Substitutions in a nanobody against L-rhamnose mutarotase

The target is L-rhamnose mutarotase from Bacillota, an enzyme that interconverts the alpha and beta forms of the sugar L-rhamnose. Its site for this nanobody spans helices, strands and a long loop near the end of the sequence shown. All structures and outcomes here were computed rather than measured.

Target sequence: MQRVSFVLNIRPEDHTEYIRRHEAVYPELLQAFGEVGIRTYSIFLHEGTLFAYMEVENYEQAQAQLASHEANQRWQAYMSDLLIVNAQGTTSALIPEVFHYHS

Starting nanobody: QVQLVESGGGLVQAGGSLRLSCAASGRTFDILLMGWFRQAPGKERDIVAAIHLRSGRTYYADSVKGRFTISRDNAKNTVYLQMNSLKPEDTAVYYCNAIPNLLVDGPPDDSWGQGTQVTVSS

Predicted structure:
Amino acid sequence: MQRVSFVLNIRPEDHTEYIRRHEAVYPELLQAFGEVGIRTYSIFLHEGTLFAYMEVENYEQAQAQLASHEANQRWQAYMSDLLIVNAQGTTSALIPEVFHYHS
Amino acid sequence: QVQLVESGGGLVQAGGSLRLSCAASGRTFDILLMGWFRQAPGKERDIVAAIHLRSGRTYYADSVKGRFTISRDNAKNTVYLQMNSLKPEDTAVYYCNAIPNLLVDGPPDDSWGQGTQVTVSS
């Protein structure tokens, strides 16, 4: 099981719309998350920054499977107009885990 | 397979203007985001501007905001970069590329074209 985190950014005026779209995530996409081995996936929003956290069996494999999945392609296209392109020319960036506690 | 060809570079005096073109051919139907990037000697390739091909929403690096304008002509599968008020710091090779979706980091290393040289003299 891998723990993966990444950040995305949106404009302040898009905060409400971003939240609204996630009220109706495609059911087929939610099913695909389970099929590719994602066990937990949360997105947190603070001052235009989205902090995504997931626990996944194999991130690289899940990413590859989702890239070709029709529901994910539709969702990514639907969401793509809200995302800010970062300095590296991408819409997301992996961030490192610096602490983990498990009871 | 998509092929991207940059053109429109050249030598220009500071304060001048240039218009770059990025012509796309091949399988372009899944491209949603297009970007202009630049690489100065000894530096990494950095984003300059990006445009969402369906919504028309744009992004600009802070260093070019207000001076550069990215635009599209979807009928011609072409994206443009209008560069005004050019500065010597804008001297670089300029590239265009598709920006992949959320689950893929950056354009693949083998996807970059030759680029087009922009040289701004003081």
């Amino acid at each position: 099981m891998q723990r993966v985190s990444f950040v995305l950014n949106i404009r302040p005026e898009d905060h409400t719309e971003y939240i609204r779209r996630h009220e109706a995530v495609y059911p087929e996409l939610l099913q695909a998350f389970g099929e590719v081995g994602i066990r937990t996936y949360s997105i947190f929003l603070h001052e235009g920054t989205l902090f995504a956290y997931m626990e996944v069996e194999n991130y690289e494999q899940a990413q590859a499977q989702l890239a070709s999945h029709e529901a994910n392609q539709r969702w990514q296209a639907y969401m793509s107009d809200l995302l800010i392109v970062n300095a590296q020319g991408t819409t997301s960036a992996l961030i490192p885990e610096v602490f983990h506690y498990h009871s | 397979q998509v092929q991207l060809v940059e053109s429109g570079g050249g030598l220009v005096q500071a304060g001048g203007s240039l218009r770059l073109s990025c012509a796309a051919s091949g399988r372009t139907f899944d491209i949603l985001l297009m970007g202009w990037f630049r690489q100065a000697p000894g530096k990494e390739r950095d984003i300059v501007a990006a445009i969402h091909l369906r919504s028309g929403r744009t992004y600009y690096a802070d260093s070019v905001k207000g001076r550069f304008t990215i635009s599209r002509d979807n009928a011609k599968n072409t994206v443009y970069l209008q560069m005004n008020s050019l500065k010597p710091e804008d001297t670089a090779v300029y590239y265009c590329n598709a920006i992949p979706n959320l689950l893929v980091d950056g354009p693949p290393d083998d996807s970059w074209g030759q680029g087009t040289q922009v040289t701004v003299s003081s």

Residues are numbered sequentially along each chain, without an antibody numbering scheme. In the starting model, the binder's CDR1 rested on helical target residue A77, while CDR2 met target R11, D14, S80 and D81. Framework residues lay against the target loop from V85 to G89, and CDR3 reached target L8, Q63, Q76 and T91. Every substitution below was in the binder.

Trial 1 applied L32V+Y59A+L102Y+L103I. Binder L32 in CDR1 had touched target A77, and binder Y59 in CDR2 had covered target I84 and V85. In CDR3, L102 lay against target L8, Q76, L83 and T91, and L103 against Q63 and L66. Engineered into the starting design, the set was predicted to loosen binding greatly. No reliable pose emerged, and with several packing residues changed together, none could be singled out.

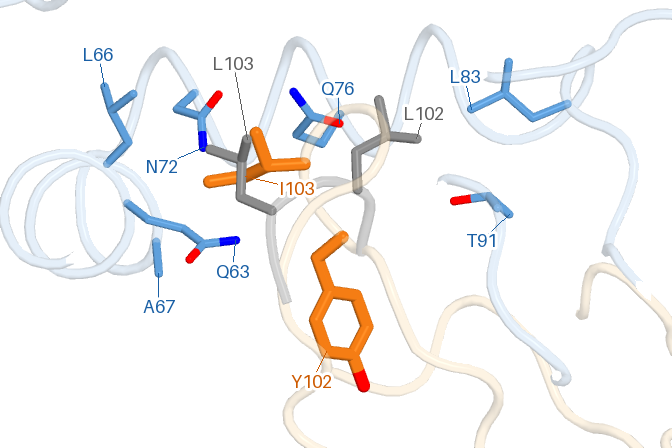
L103I and L102Y, overlaid on the earlier pose near target Q63, L66, Q76 and L83, with old side chains gray, new ones orange and target residues blue. These views use one predicted model apiece and draw its polar contacts as dashes; the text counts only contacts that most of the models share.

Trial 2 made R57K+V104P. R57 in CDR2 had formed a salt bridge with target D14 and a hydrogen bond to the backbone of D81, despite lying near the like-charged R11. V104 in CDR3 only grazed target Q63. With this pair in place, the modelled binder appeared to underperform the starting design badly, and its placement was uncertain. Lysine offers fewer hydrogen bond donors than arginine, and proline restricts the backbone, so either could have been responsible.

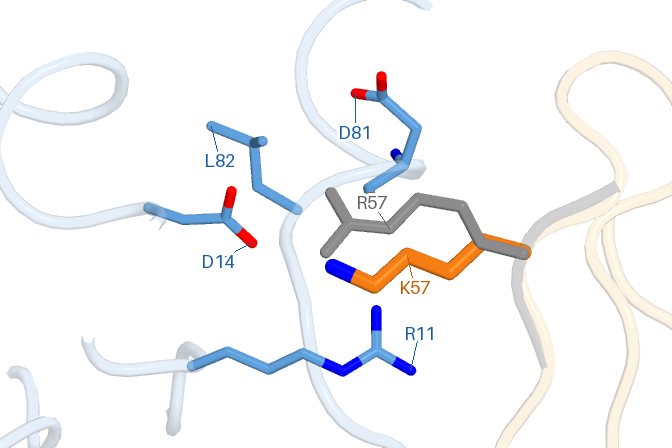
R57K, overlaid on the earlier pose beside target R11, D14, D81 and L82.

Trial 3 combined A50I+S55H+I99Y+L103N. A50 in CDR2 and I99 in CDR3 had both contacted target V85, and S55 in CDR2 brushed D81. Binder L103 hydrogen bonded to target Q63 through its backbone. The takeaway was that predicted binding deteriorated sharply. No dependable complex was found. Larger side chains may have crowded target V85, though that effect was not isolated.

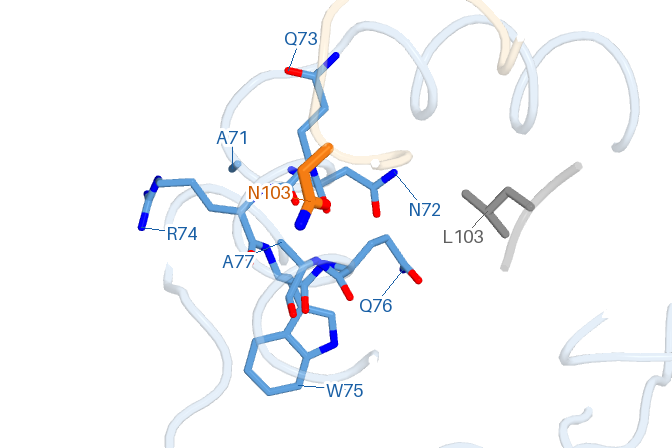
L103N, overlaid on the earlier pose near target residues A71 to A77.

Trial 4 introduced G106I in CDR3, where the glycine had just reached target T90. Built into the starting design, it was predicted to weaken binding greatly, leaving no trustworthy pose. Glycine permits backbone angles that a branched residue resists, so isoleucine may have disturbed the loop in this setting.

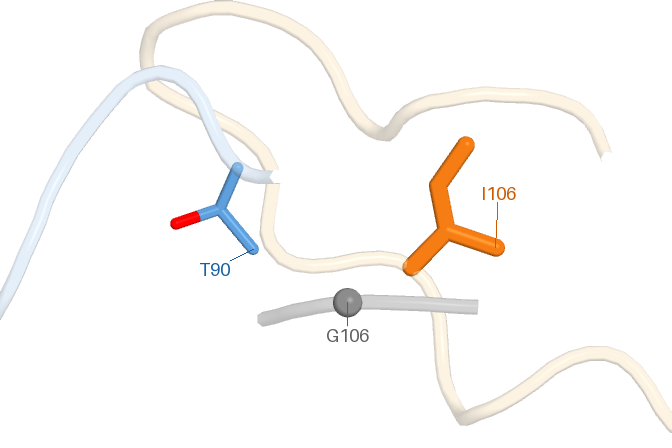
G106I, overlaid on the earlier pose beside target T90.

Trial 5 made L103Y+V104D in CDR3. The leucine had leaned on target Q63 and L66, and the valine had skimmed Q63. With both in place, the binder was predicted to outbind the starting design, and it became the best design so far. Y103 still lay against target Q63, and D104 hydrogen bonded to the backbone of target L94, although binder L102 lost touch with L83. A polar group may have suited that exposed backbone better than valine did, but the two substitutions shared the credit.

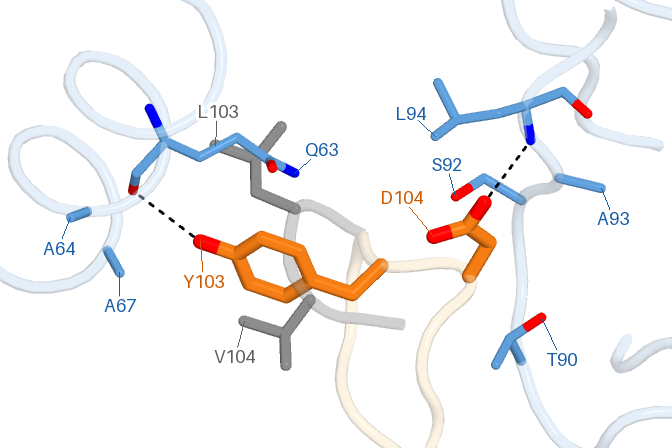
L103Y and V104D near target Q63, A67, S92 and L94.

Trial 6 introduced D105T in CDR3, where the aspartate had made only glancing contact with target T90. Here the takeaway was that predicted binding improved, and the substitution was carried forward. T105 merely brushed target Q63, but binder Y103 gained packing against L66 and N72. The benefit may have been indirect, with the loop settling differently once it no longer held adjacent negative charges.

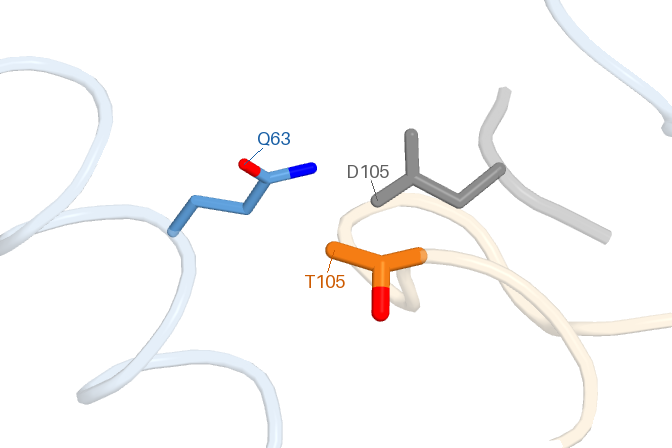
D105T near target Q63, with the old binder overlaid on the new pose.

Trial 7 combined L32Y+I99V+D104S+D109E. Binder L32 rested on target A77, I99 now lay against G89 and T90, and D104 grazed Q63 and A67. D109 in CDR3 had no lasting contact. Engineered into the best design so far, the set was predicted to loosen binding greatly. No convincing pose remained to show whether the bulkier residue at 32, the shorter one at 99 or another change was responsible.

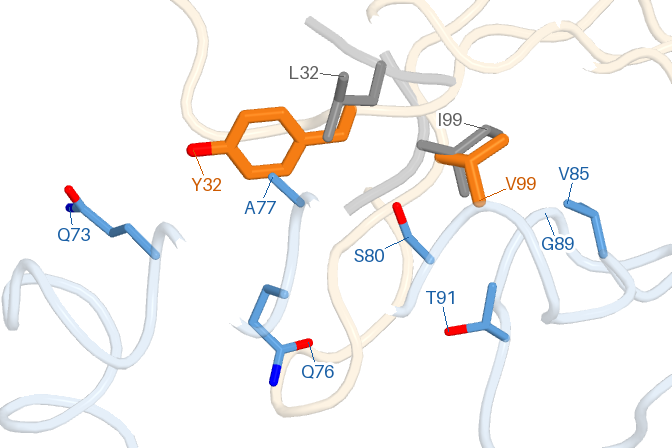
L32Y and I99V near target A77, S80, V85 and G89.

Trial 8 applied L32Y+A50F+D104Y+T105S. Binder L32 and A50 had touched target A77 and V85 respectively, while D104 and T105 sat lightly by Q63. With these in place, the modelled binder appeared to fall far short of the best design so far. The pose shifted. Y32 lay against target Q76, A77 and S80, F50 stayed on V85, Y104 hydrogen bonded to H22 and W75, and the S105 backbone bonded to target Y59 and Q63. Binder I47 lost target G89, and R57 lost R11. The added rings may have displaced the binder, and their new contacts evidently did not compensate.

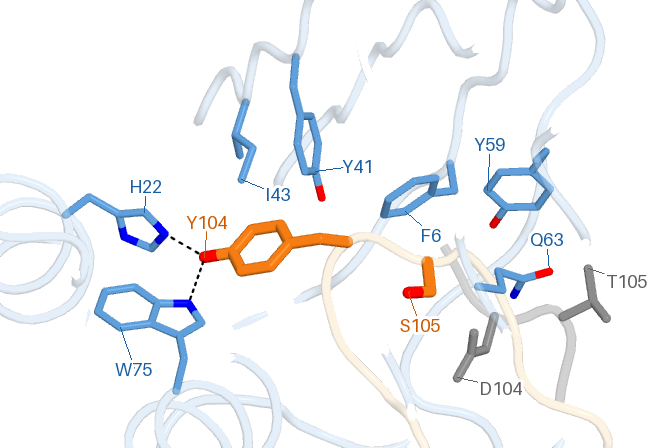
D104Y and T105S near target H22, Y41, Q63 and W75, with the old binder overlaid on the new pose.

Trial 9 made G106V at a CDR3 glycine that now had no persistent target contact. The takeaway was that predicted binding deteriorated, so the glycine stayed. V106 only grazed target T90. Binder Y103 gained target F6 and Q76, but I99 lost G89, L102 lost F6 and R57 lost R11. The valine probably rearranged CDR3 in a way that this background accommodated poorly.

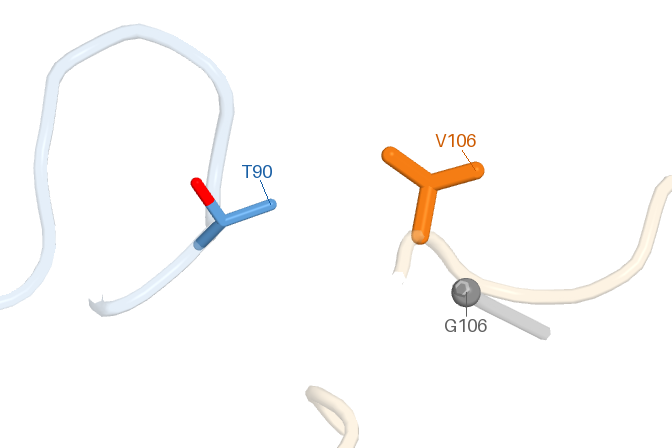
G106V beside target T90.

Trial 10 introduced Y103K. The CDR3 tyrosine had hydrogen bonded to target Y41 and packed against Q63, L66 and N72, with its backbone also bonded to Q63. Placed in the best design so far, the substitution was predicted to weaken binding greatly, and the binder could not be placed with confidence. A flexible, charged lysine was probably a poor replacement for a ring in these partly nonpolar surroundings.

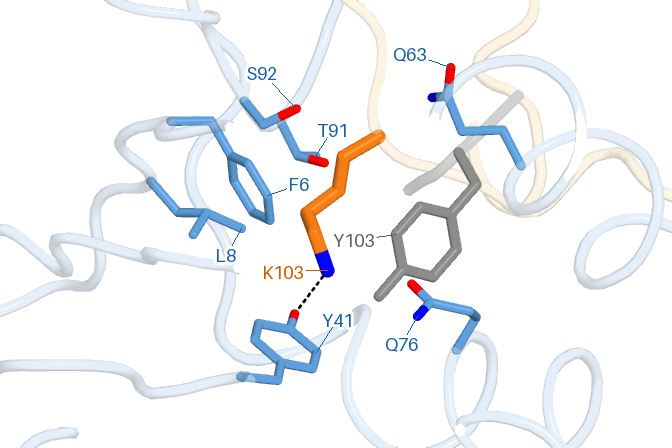
Y103K near target F6, L8, Y41 and Q63.

Trial 11 made L33F in CDR1, where the leucine had only just reached target S80, V85 and T91. With L33F in place, the binder was predicted to outbind the best design so far, and it took over that role. The phenylalanine packed against those same residues, and binder L32 gained target S80, although N101 lost Q76. The larger ring probably filled space that leucine had left open.

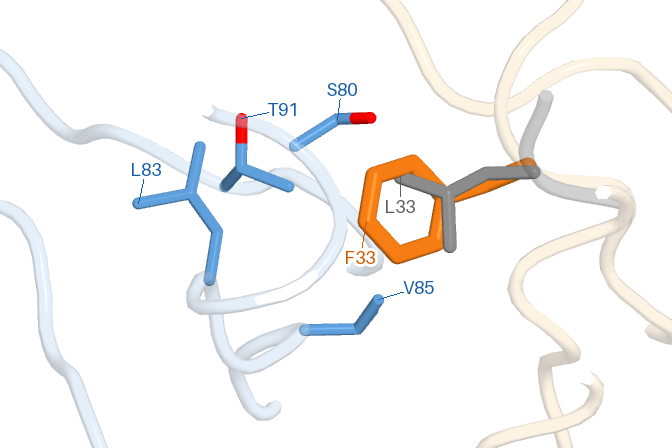
L33F among target S80, L83, V85 and T91.

Trial 12 combined L32Y+F33T+P100T+N101D. Binder L32 had contacted target A77 and S80, and F33 had covered S80, V85 and T91. In CDR3, P100 touched target T90, while N101 had no stable partner. The takeaway was a steep fall in predicted binding, with no credible pose. Losing the ring at 33 was a plausible cause, though the other changes could have contributed.

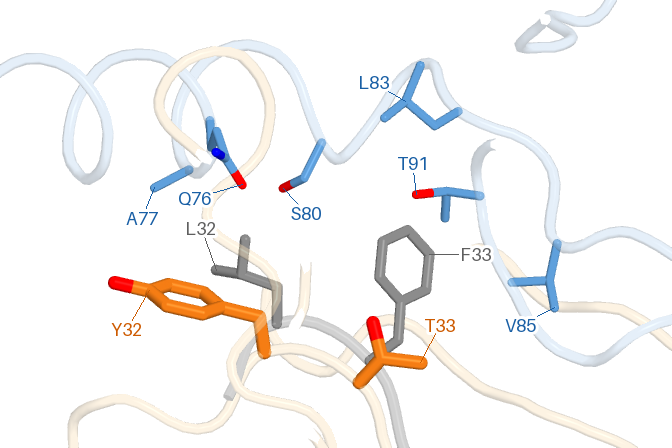
F33T and L32Y, overlaid on the earlier pose near target A77, S80, V85 and T91.

Trial 13 made D30N+F33G in CDR1. D30 had no regular contact, whereas F33 sat against target S80, V85 and T91. Engineered into the best design so far, the pair was predicted to loosen binding greatly, and the pose became uncertain. Glycine would leave the ring's space empty, making F33G the likelier cause, although it was not tested alone.

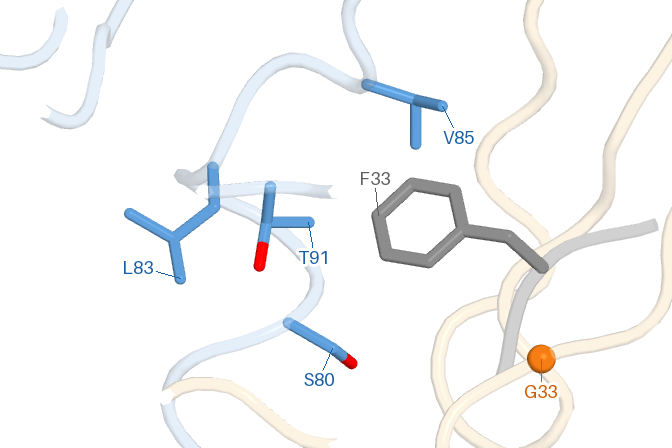
F33G near target S80, L83, V85 and T91.

Trial 14 introduced L53I at a CDR2 leucine with no consistent target contact. With it in place, the modelled binder appeared to underperform the best design so far. I53 also stayed clear of the target, yet binder I99 lost target T90 and Y103 lost N72. The contacts did not explain how the effect reached CDR3.

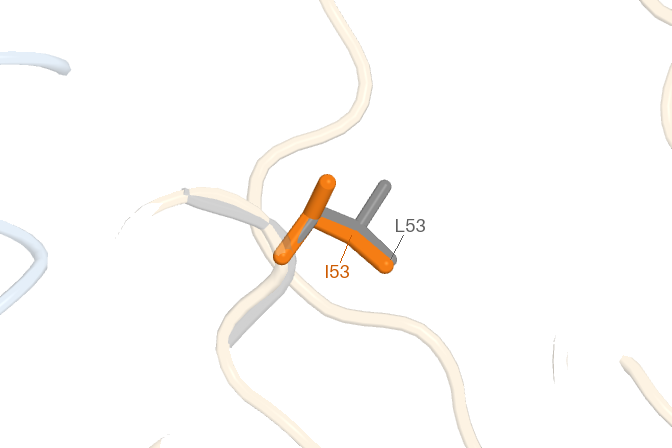
L53I, with no target residue close enough to be drawn.

Trial 15 made L102T in CDR3, where the leucine had been resting against target F6 and Q76. The takeaway was that predicted binding deteriorated. T102 only brushed target S92. Binder I99 traded target G89 for V85, and Y103 traded N72 for F6. Threonine was probably too short and polar to replace the leucine's packing.

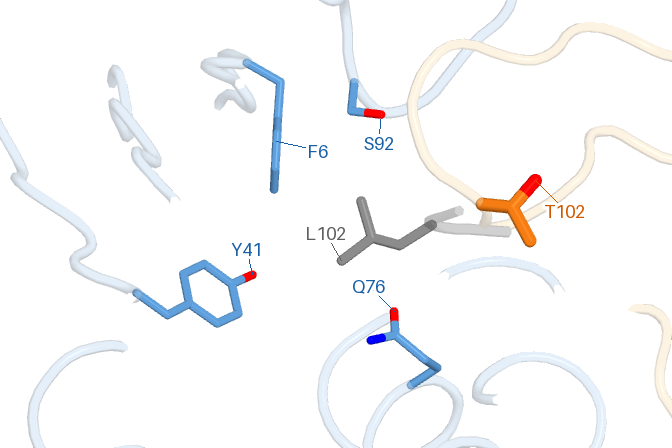
L102T near target F6, Y41, Q76 and S92.

Trial 16 combined F29S+D30S+P100T+G106V. F29 and D30 in CDR1 and G106 in CDR3 had no lasting contacts, while P100 touched target T90. Built into the best design so far, the set was predicted to tighten binding, and all four were carried forward. The serines stayed off the target, T100 grazed target Q76 and V106 grazed T90. Elsewhere, binder F33 gained target L83, F37 gained G89 and I47 moved from G89 to V85, while binder Y59 lost V85 and L102 lost F6. The gain probably came from reshaped loops, though no single substitution could be credited. G106V had been unfavorable alone in an earlier background, so its effect may depend on its neighbors.

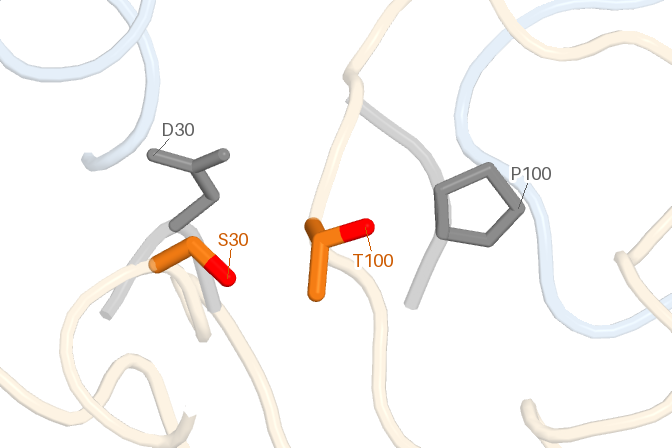
P100T and D30S, with the old binder overlaid on the new pose and no target residue close enough to be drawn.

Trial 17 introduced L32D in CDR1, where the leucine lay against target A77 and S80. With L32D in place, the binder was predicted to underperform the best design so far by a wide margin, and no reliable pose was found. Aspartate probably gave up nonpolar packing while bringing a charge against a helix surface with no partner for it.

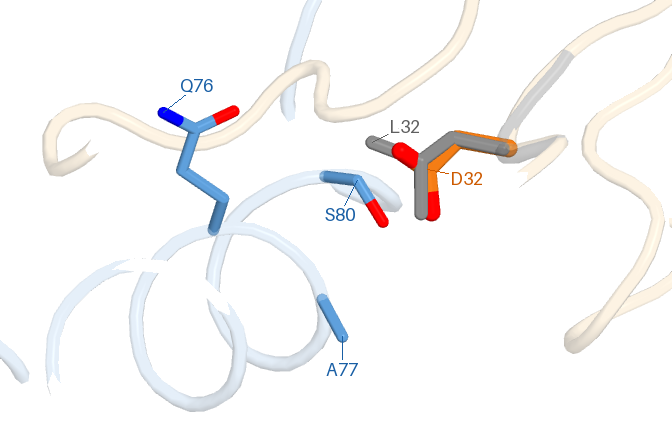
L32D, overlaid on the earlier pose near target Q76, A77 and S80.

Trial 18 made D104E in CDR3, where the aspartate now only skimmed target T90 and S92. The takeaway was that predicted binding held about steady, and D104 was kept. Glutamate made the same light contacts, and the backbone of binder Y103 gained a hydrogen bond to target Q63. This position seemed open enough to accept either length of acid.

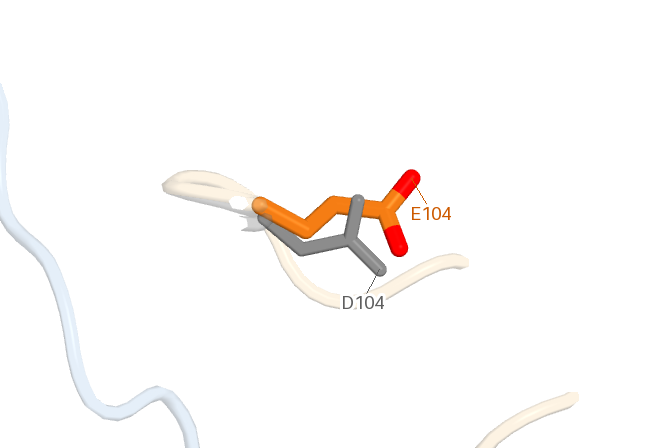
D104E, with no target residue close enough to be drawn.

Trial 19 applied Y59V+L102G+D104L+T105N. Binder Y59 had brushed target R11, and D104 had brushed T90 and S92. L102 packed against target Q76, S80, L83 and T91, with backbone hydrogen bonds to Q76, T91 and S92, while T105 lay along S92, A93 and L94. Engineered into the best design so far, the set was predicted to loosen binding greatly. The pose shifted, and V59 made no steady contact. G102 kept backbone bonds to target Q76 and T91 but lost the packing, L104 met Y41 and L66, and N105 reached F6, Q63 and S92. Binder R57 lost its salt bridge to target D14, T58 its bond to R11, and I47 its contact with V85. Removing the leucine at 102 may have helped unseat the binder, but it was not isolated here.

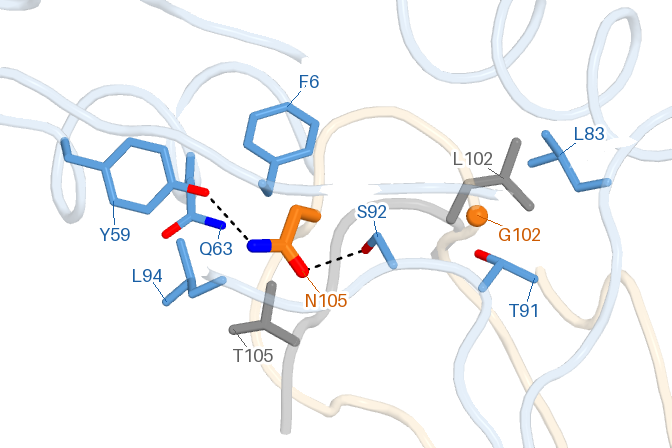
L102G and T105N near target F6, Q63, L83, T91 and S92.

The best design overall came from trial 16 and carried F29S+D30S+L33F+P100T+L103Y+V104D+D105T+G106V. It was predicted to bind far better than the starting nanobody, with a confidently modelled interface.

Final nanobody: QVQLVESGGGLVQAGGSLRLSCAASGRTSSILFMGWFRQAPGKERDIVAAIHLRSGRTYYADSVKGRFTISRDNAKNTVYLQMNSLKPEDTAVYYCNAITNLYDTVPPDDSWGQGTQVTVSS

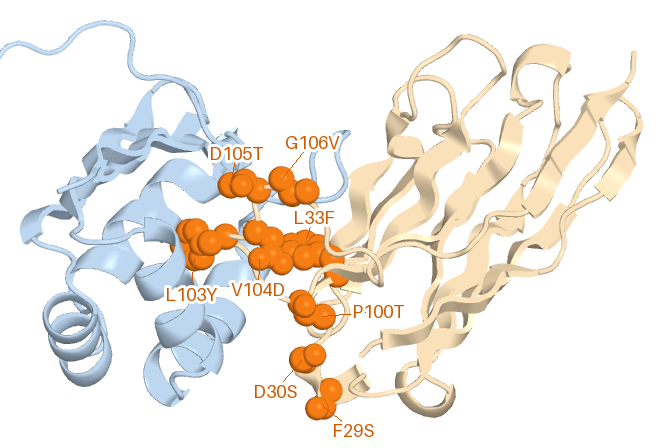
The whole final complex, with the target pale blue, the binder pale orange and side chains that differ from the start shown as orange spheres.

Against this target, the predictions favor nonpolar packing around target S80, L83, V85 and T91. That means phenylalanine at binder position 33, leucine at 32 against target A77 and S80, and leucine at 102 against Q76, L83 and T91. Binder F37, I47, A50 and I99 covered the target loop from V85 to T90. In CDR3, the models favor tyrosine at 103, finally seated against target F6, L8 and Q76, and threonine at 105 along S92 to L94, while either acid served at 104. The polar edge of the modelled interface rested on binder H52, bonded to target S80 and D81, the T58 backbone, bonded to R11, and R57, salt bridged to E13 and D14, although none of these was tested alone.

The predictions argue against aspartate at binder position 32, lysine at 103, threonine at 102 and isoleucine at 53. Shrinking 33, enlarging 50 and placing tyrosine at 32 also look risky, though they appeared only in combinations. Branched residues at 106 fared poorly alone, and valine was favored only alongside other loop changes, so even positions with little target contact need to be judged in their surrounding sequence.